# Designing an antibody against a GrpB family protein

The target was a GrpB family protein from Protofrankia.

Target sequence: MTRGPELIGGVEHRVIQVVDYDPAWPVRFQAERGRIEAALGSRARRVAHIGSTSVPGLAAKPIVDIQVSVPDLEDEPGYVAPLEAAGYRLRVWAAEHRMVRTPDLAVHVHICPVDR

Starting antibody Fv, numbered sequentially along each chain: VH: QVQLVQSGAEVKKPGASVKVSCKASGYTSTYAWISWVRQAPGQGIEWMGWIGMGTSTTNYAQKVQGRVTMTTDRSTSTAYMDLRSLRSDDTAVYYCARRPPAQPDPRGRRIFKEVWGQGTTVTVSS VL: DVVMTQSPLSLPVTLGQPASISCRSSQSLLLSSGTNLLNWFQQRPGQSPRRLIYKASNRDSGVPDRFSGSGSGTDFTLKISRVEAEDVGFYYCMQTSQRPATFGGGTKVEIK

The two are predicted to dock like this:
């Protein structure tokens, strides 16, 4: 039996449809960037708006995807715990990637090591 | 330095529950992961799960899923592991381990200062 | 689950001599970054486990330099260059590349 990434909380069934570009998406990103940087300090080596909602004018699923680079992915107490204290919840665990998200499910924060 | 002190040995009958505590003394960081493992007599080490201090996010090994609850109390720097519906094969020494955020040592290397409790013997017998 | 196999199960050694413990995993622990997610633990008699090595070859804080780890992928080795009396006990490898984390069955090191 082959497993993909571990889904914390198990499989979810959601209907998410593509919508017209929403200029609130970059505003949401800036708010979340501030929260992430406050929670992680110098451990947040890069915080970037990625994916379709980062492209002005492009219709997309209404999920703000954020990439955060950290020095060591194995140092989860250094980033998972502070992000959860800031209101995010761990959703995806994989050997080279973690994802935390907001309770409203509108923001996905992808945590990757700085070197890849 | 940080020390983890666990609650004392317990003798239980099958079907009962046990709640093991793990208290950090000394200076501790705000955030940490608390892992629980067990070691049956004459056996190796088995991972049971972890809980995030300060967030109460948990992850349990599938073998004990549904029978275990891990909690924390930040005000006392204490983690708890509650194992229910005990069976004789739950007889083991139970350990907690605390892993704080990595810190640079004096040489500038990032180090993970993992600390273990002394262990709690739980015996389940009829 | 990733199965971790250690050898030997028992390793009698003479004080001052080298010791070597092998650990094999059922799946590669090597990440695309070149990092191996393999740890070594020591458990002295009557004591709790203590991590010695992380990421296959890095000594944890306070671990003497007579301990070294090597290997990659599925094959790993813990070496003690000069065994001391305090090194008696059990040694375990442990992987964190896939959940759940899994331990090897252990190797008992004892002075002959």
């Amino acid at each position: 039996m082959t497993r993909g990434p571990e889904l914390i909380g198990g499989v979810e069934h959601r209907v998410i449809q593509v919508v017209d570009y929403d200029p609130a998406w970059p505003v949401r990103f800036q708010a979340e960037r501030g929260r992430i940087e406050a929670a992680l300090g110098s451990r947040a080596r890069r915080v970037a708006h990625i994916g379709s909602t980062s492209v002005p004018g492009l219709a997309a699923k209404p999920i703000v995807d954020i990439q955060v680079s950290v020095p060591d992915l194995e140092d989860e107490p250094g980033y998972v715990a502070p992000l959860e204290a800031a209101g995010y919840r761990l959703r995806v665990w994989a050997a080279e990637h973690r994802m935390v998200r907001t309770p409203d499910l509108a923001v996905h924060v992808h945590i990757c090591p700085v070197d890849r | 330095q940080v020390q983890l002190v666990q609650s004392g040995a317990e003798v239980k009958k099958p079907g009962a529950s046990v709640k093991v505590s793990c208290k950090a003394s000394g200076y501790t960081s705000t955030y940490a992961w608390i892992s629980w493992v067990r070691q049956a007599p004459g056996q190796g080490i088995e991972w049971m799960g972890w809980i995030g201090m300060g967030t109460s996010t948990t992850n349990y090994a599938q073998k004990v899923q549904g029978r275990v609850t891990m909690t924390t109390d930040r005000s006392t720097s204490t983690a708890y592991m509650d194992l229910r519906s005990l069976r004789s094969d739950d007889t083991a020494v139970y350990y907690c381990a605390r892993r704080p955020p990595a810190q640079p040592d004096p040489r500038g290397r990032r180090i993970f200062k993992e600390v273990w409790g002394q262990g709690t013997t739980v015996t389940v017998s009829s | 689950d990733v199965v971790m196999t250690q050898s030997p199960l028992s390793l009698p050694v003479t004080l001052g001599q080298p010791a070597s413990i092998s650990c094999r995993s059922s799946q590669s622990l090597l990440l695309s970054s070149g990092t191996n997610l393999l740890n070594w633990f020591q458990q002295r008699p009557g004591q709790s486990p203590r991590r010695l090595i992380y990421k296959a070859s890095n000594r944890d804080s306070g671990v003497p330099d007579r301990f070294s780890g090597s290997g990659s992928g599925t094959d790993f080795t813990l070496k003690i260059s000069r065994v001391e009396a305090e090194d008696v006990g059990f040694y375990y490898c442990m992987q964190t590349s896939q959940r759940p984390a899994t331990f090897g069955g252990g190797t008992k090191v004892e002075i002959k």

All structures and binding effects described here were computed, not measured.

## The heavy-chain CDR3 and its surroundings

The first variant combined heavy-chain N59D+A102Y with light-chain L37M, and predicted affinity fell steeply from the starting design. Heavy-chain Asn59 had hydrogen-bonded to target Glu6, heavy-chain Ala102 had made backbone hydrogen bonds to target Arg43 and Asp75, and light-chain Leu37 had rested against target Glu74. The variant had no reliable modelled pose. Aspartate may have repelled Glu6, or tyrosine may have crowded Asp75, but no change was tested alone.

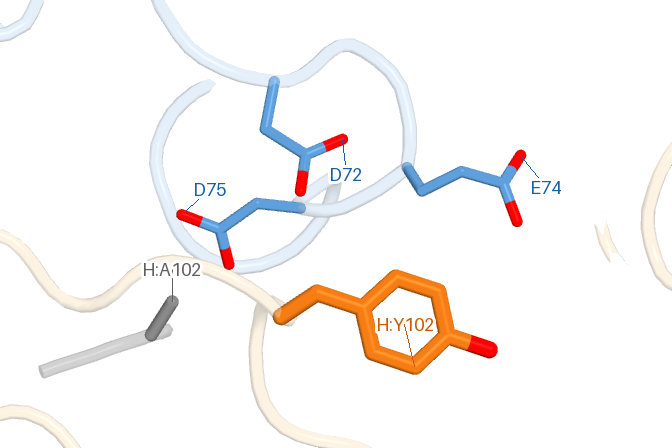
Heavy-chain A102Y overlaid on the earlier pose near target Asp72, Glu74 and Asp75, with the old side chain gray, the new one orange and target residues blue. The close-ups each come from a single predicted structure, whose polar contacts are dashed; some don't hold up in repeat predictions, and the text doesn't count them.

Heavy-chain P101N was expected to be a much weaker binder. Pro101 had packed against target Pro77 and Gly78, and with asparagine the model found no convincing placement. Proline offers a nonpolar ring and restrains the backbone, so both packing and loop shape may have suffered.

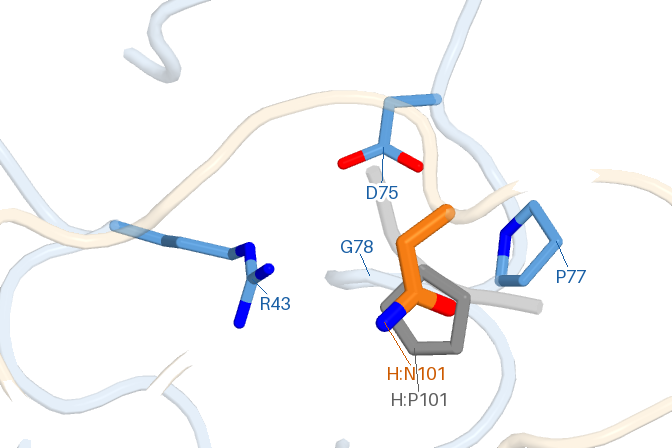
Heavy-chain P101N overlaid on the earlier pose near target Arg43, Asp75, Pro77 and Gly78.

## The edges of the interface

For light-chain L31T+S97M, the predicted effect was strongly negative. Leu31 had lain against target Glu96, while Ser97 had only grazed target Trp93 and Ala95. Methionine may have needed more room than serine, but the pose was too uncertain to show this.

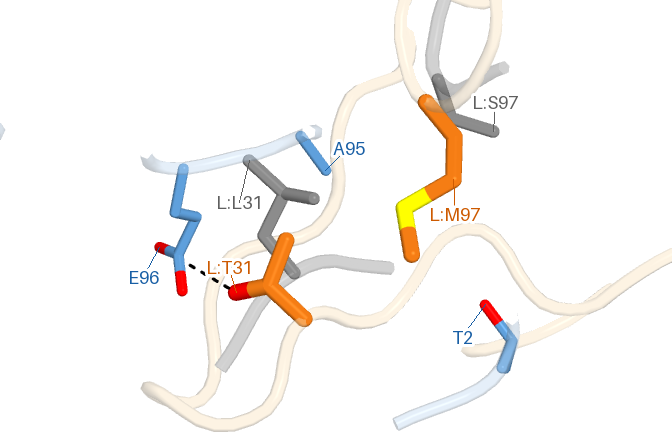
Light-chain L31T+S97M with target Thr2, Ala95 and Glu96.

Heavy-chain N59Y with light-chain R99L was predicted to strengthen binding, and this variant became the best design so far. Heavy-chain Asn59 and light-chain Arg99 had held target Glu6 by a hydrogen bond and a salt bridge, respectively. Both replacements packed against Glu6 instead, and leucine kept arginine's contact with target Trp93. Exposed salt bridges compete with water, so covering this surface may have been worth more, although neither change could be credited separately.

Elsewhere, heavy-chain Thr57 gained contact with target Leu90, and light-chain Leu31 with target Ala95. Target Glu74 lost its hydrogen bond to light-chain Thr96 but formed a salt bridge with light-chain Lys55.

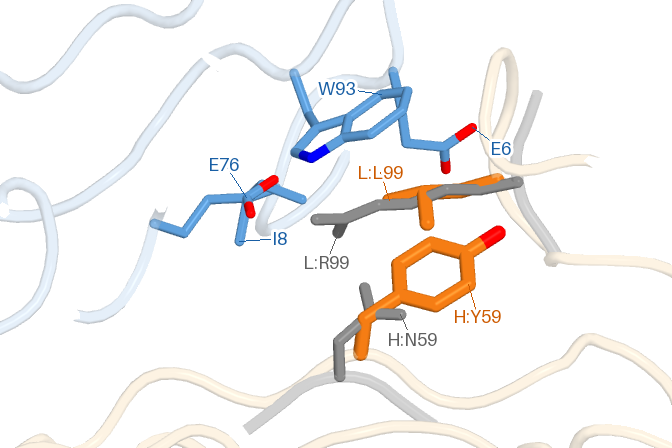
Light-chain R99L and heavy-chain N59Y with target Glu6, Ile8, Glu76 and Trp93.

Heavy-chain Y31N with light-chain S28D+S33V was far less likely to bind, by the model. Heavy-chain Tyr31 had covered target Ala81, Pro82 and Ala85. Light-chain Ser28 had made no lasting contact, and light-chain Ser33 had just brushed target Glu96. With no dependable pose for the variant, the contacts could not identify the cause.

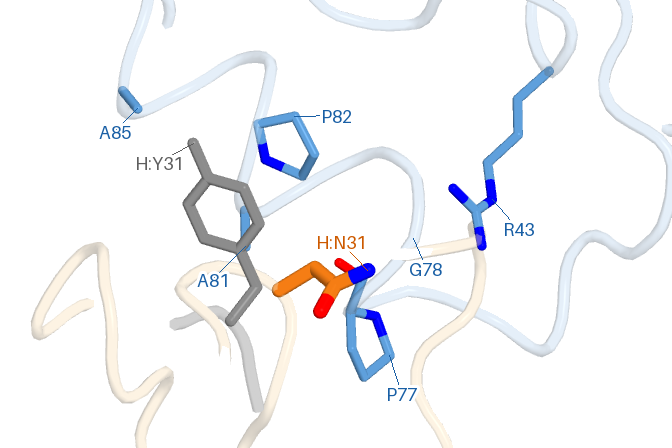
Heavy-chain Y31N overlaid on the earlier pose near target Arg43, Pro77, Gly78, Ala81, Pro82 and Ala85.

## The acidic stretch around target Glu76

With heavy-chain R99H, predicted affinity fell sharply. Arg99 had formed a salt bridge with target Glu76, hydrogen-bonded to the backbone of target Glu74 and packed on target Pro77. Histidine is shorter and mostly uncharged, so it probably could not replace these interactions, and no credible complex emerged.

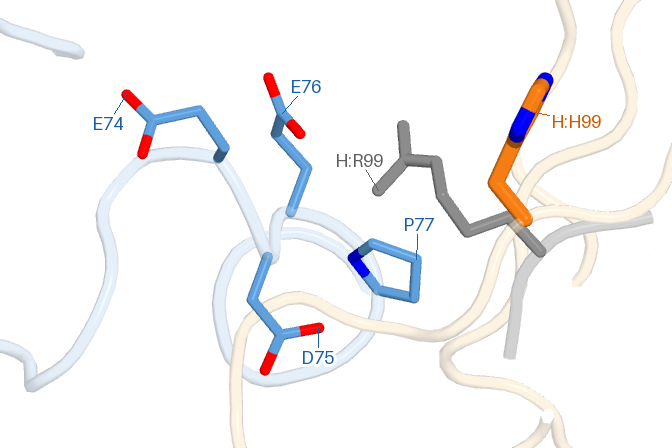
Heavy-chain R99H overlaid on the earlier pose near target Glu74, Asp75, Glu76 and Pro77.

Heavy-chain R99M+P100Y was also expected to be a far weaker binder. Methionine kept much of arginine's length but lacked its charge and hydrogen-bond donors, while tyrosine replaced a proline that had lightly touched target Asp75 and Pro77. The pose was again unresolved. The result fitted a need for arginine here, though P100Y could have contributed.

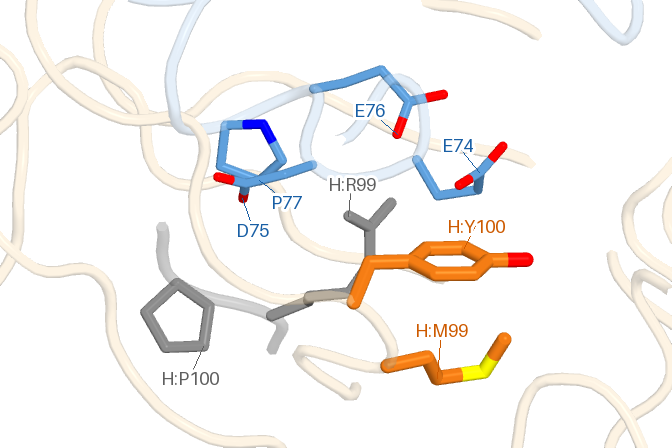
Heavy-chain R99M+P100Y overlaid on the earlier pose near target Glu74, Asp75, Glu76 and Pro77.

## Around target Trp93 and Glu96

Heavy-chain W50L was predicted to weaken binding greatly. Trp50 had made only marginal contact with target Leu90 and Trp93, yet leucine left the model without a trustworthy pose. These contacts did not explain so large an effect. The broad ring may have supported neighbouring antibody loops.

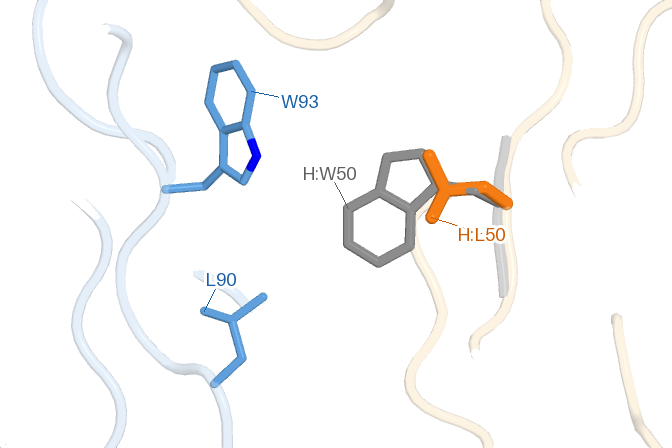
Heavy-chain W50L overlaid on the earlier pose near target Leu90 and Trp93.

For light-chain S33Y, the predicted effect was positive, and the change was carried forward. Serine had scarcely reached target Glu96, whereas tyrosine packed against it and extended to target Pro113 and Arg116. An aromatic face can lie against a proline ring and the carbon chains of charged residues, which probably explained the gain. The smaller valine, tried earlier with other changes, would have lacked that reach. Meanwhile, light-chain Lys55 packed on target Glu74, and light-chain Leu31 lost contact with target Ala95.

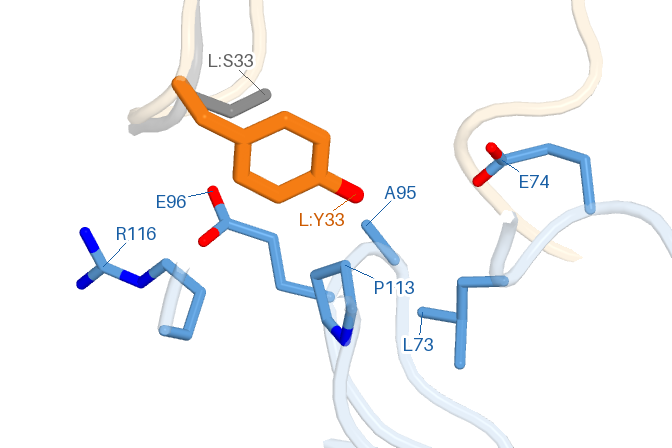
Light-chain S33Y with target Leu73, Glu74, Ala95, Glu96, Pro113 and Arg116.

Light-chain T96I+Q98W was much less likely to bind, by the model. Thr96 had been at the fringe of target Trp93, and Gln98 had packed on target Arg3. Both replacements were larger and more hydrophobic, but without a reliable pose it was unclear which was poorly accommodated.

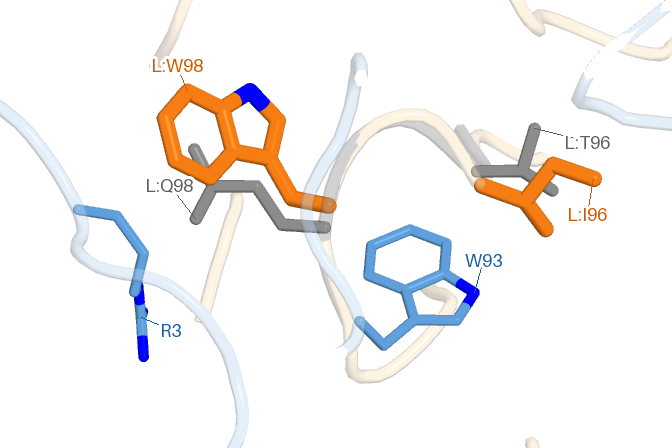
Light-chain T96I+Q98W overlaid on the earlier pose near target Arg3 and Trp93.

## The target helix at Glu84 and nearby contacts

Predicted affinity fell a long way with heavy-chain G52N. Gly52 had no persistent target contact, so lost contacts could not account for the variant's uncertain placement. Glycine fits tight spaces and unusual backbone angles, and the heavy-chain CDR2 may have needed either property.

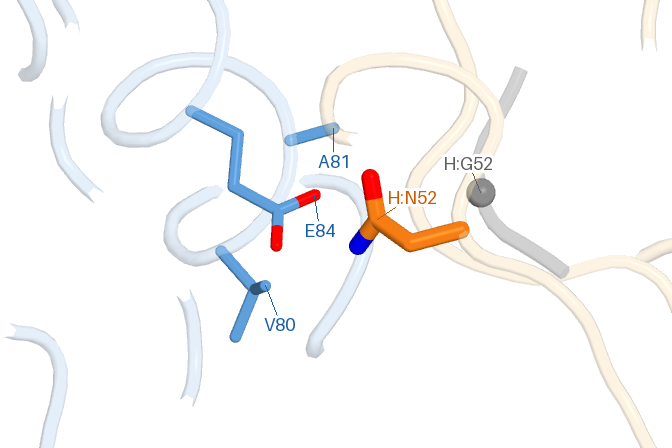
Heavy-chain G52N overlaid on the earlier pose near target Val80, Ala81 and Glu84.

Heavy-chain T58L left predicted affinity about the same and was not kept. Threonine and leucine alike only skimmed target Ile8, so the extra hydrophobic surface apparently went unused. Nearby, target Glu84 exchanged a hydrogen bond with heavy-chain Thr55 for one with the backbone of heavy-chain Ser56.

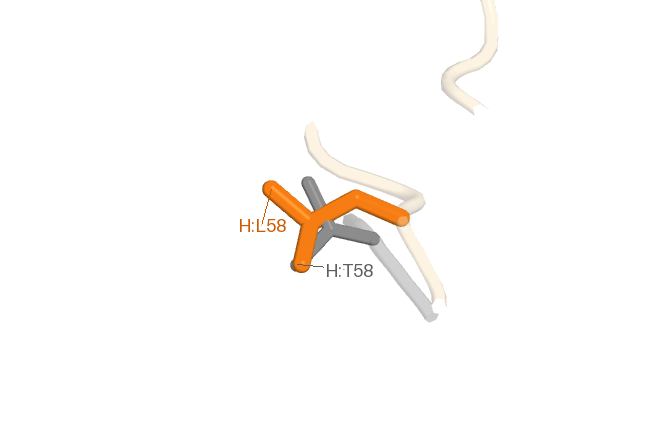
Heavy-chain T58L, with no target residue close enough to be drawn.

Heavy-chain Y31N+T55S with light-chain T96K was expected to be a stronger binder, and it became the best design so far. Heavy-chain Asn31 kept contact with target Ala81 but gave up tyrosine's packing on target Pro82 and Ala85. Heavy-chain Ser55 preserved the hydrogen bond to target Glu84 without threonine's packing. Light-chain Lys96 packed on target Trp93, which threonine had hardly reached.

Lysine's long, flexible chain can lie along an aromatic ring, and its charge might suit this acidic region, but its contribution was not isolated. The result did show that Y31N could be tolerated, pointing suspicion at the light-chain changes that had accompanied it earlier.

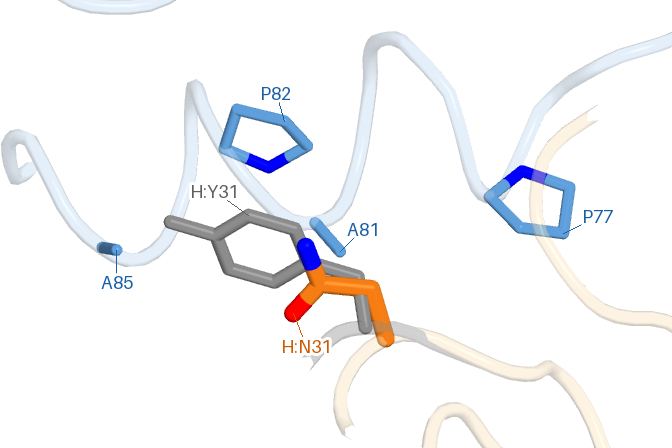
Heavy-chain Y31N with target Pro77, Ala81, Pro82 and Ala85.

## The light-chain leucines and their surroundings

Light-chain L31M+L99D was predicted to weaken binding severely. In the best design so far, Leu31 packed on target Ala95 and Glu96, and Leu99 on target Glu6 and Trp93. No well-defined pose remained. Aspartate would remove nonpolar surface and put a negative charge beside Glu6, as in the earlier heavy-chain N59D. Repulsion was plausible in both variants, though each carried other changes.

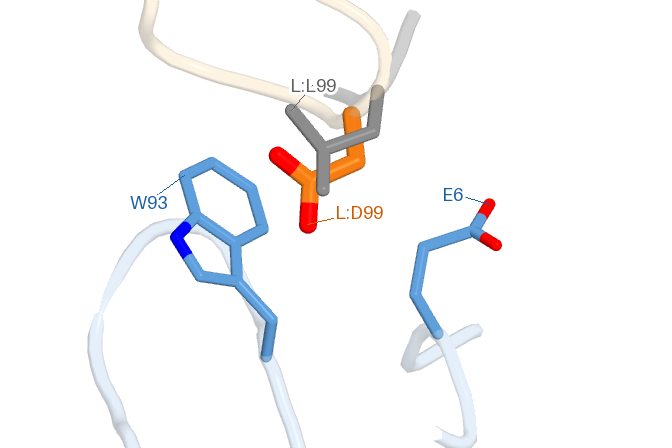
Light-chain L99D overlaid on the earlier pose near target Glu6 and Trp93.

For heavy-chain P100Y with light-chain L31T, the predicted effect was negative. Light-chain Thr31 kept contact with target Glu96 but lost target Ala95. Heavy-chain Tyr100 only grazed target Pro77, whereas proline had also brushed target Asp75. More tellingly, heavy-chain Trp33 left target Glu76, Pro77 and Val80 for target Ile8, while heavy-chain Asn31 gained target Glu84 and Ala85. This suggested that the heavy chain had shifted out of a better fit.

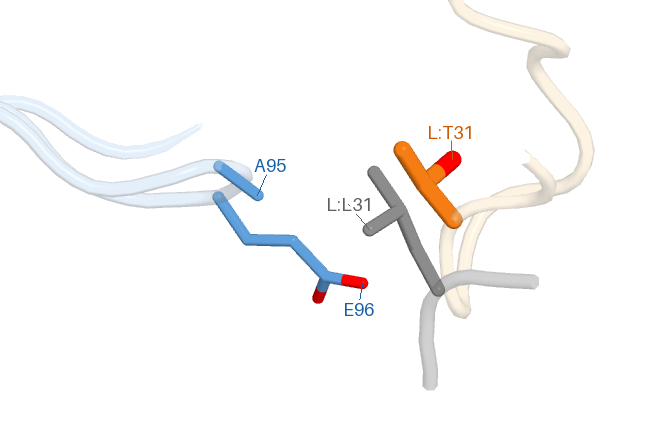
Light-chain L31T, from the paired variant, with target Ala95 and Glu96.

Light-chain L31T alone left predicted affinity essentially unchanged and was not adopted. Threonine again retained target Glu96 without target Ala95, and light-chain Tyr33 lost contact with target Arg116, at little apparent cost. The comparison implicated heavy-chain P100Y in the preceding decline. It also cast suspicion on light-chain S97M in the earlier pairing with L31T, although that was on a different background.

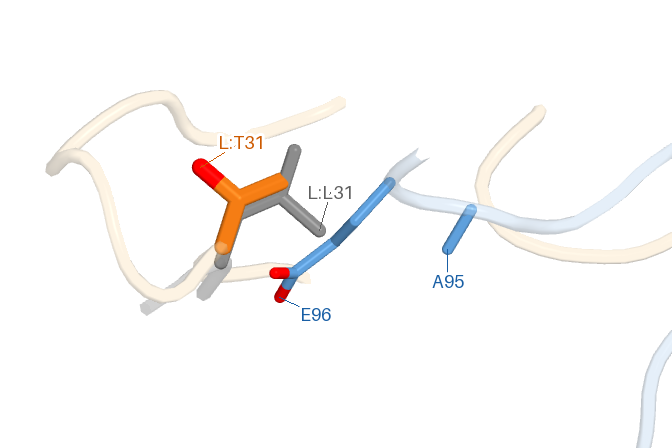
Light-chain L31T alone with target Ala95 and Glu96.

## What the target wants from a binder

The best design overall carried heavy-chain Y31N+T55S+N59Y and light-chain S33Y+T96K+R99L. It had a confidently modelled interface and was expected to be a much stronger binder than the start.

Final sequence: VH: QVQLVQSGAEVKKPGASVKVSCKASGYTSTNAWISWVRQAPGQGIEWMGWIGMGSSTTYYAQKVQGRVTMTTDRSTSTAYMDLRSLRSDDTAVYYCARRPPAQPDPRGRRIFKEVWGQGTTVTVSS VL: DVVMTQSPLSLPVTLGQPASISCRSSQSLLLSYGTNLLNWFQQRPGQSPRRLIYKASNRDSGVPDRFSGSGSGTDFTLKISRVEAEDVGFYYCMQKSQLPATFGGGTKVEIK

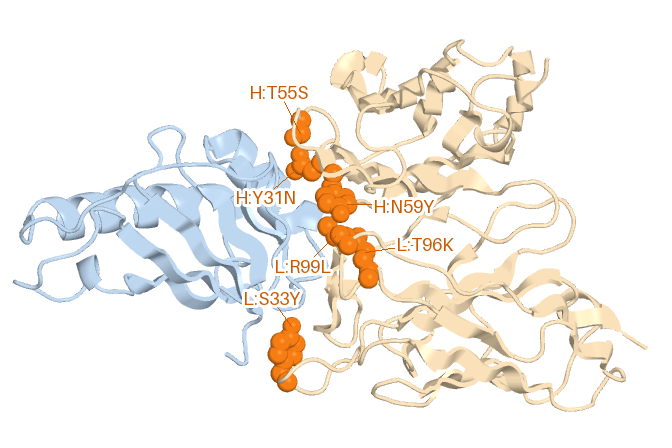
The whole final complex, with the target pale blue, the antibody pale orange and side chains that differ from the start as orange spheres.

The predictions favored positive charge at the target's acidic stretch, with heavy-chain Arg99 meeting Glu76 and light-chain Lys55 meeting Asp72. Beside these, heavy-chain Trp33 and Pro101 supplied rings against target Pro77, and the small heavy-chain Ala102 offered its backbone to target Arg43 and Asp75. Hydroxyl groups at heavy-chain 55 and 57 suited target Glu84.

At the edges, the predictions favored side chains with enough reach to pack. The clearest case was light-chain Tyr33 against target Glu96 and Pro113. Heavy-chain Tyr59 and light-chain Leu99 at target Glu6, and light-chain Lys96 at target Trp93, were supported only in combinations.

The predictions argued against replacing heavy-chain Trp50, Gly52, Arg99, Pro100 or Pro101, even where direct contact was slight. More tentatively, they disfavored acidic residues facing target Glu6 and bulky side chains at heavy-chain 102 or light-chain 97 and 98.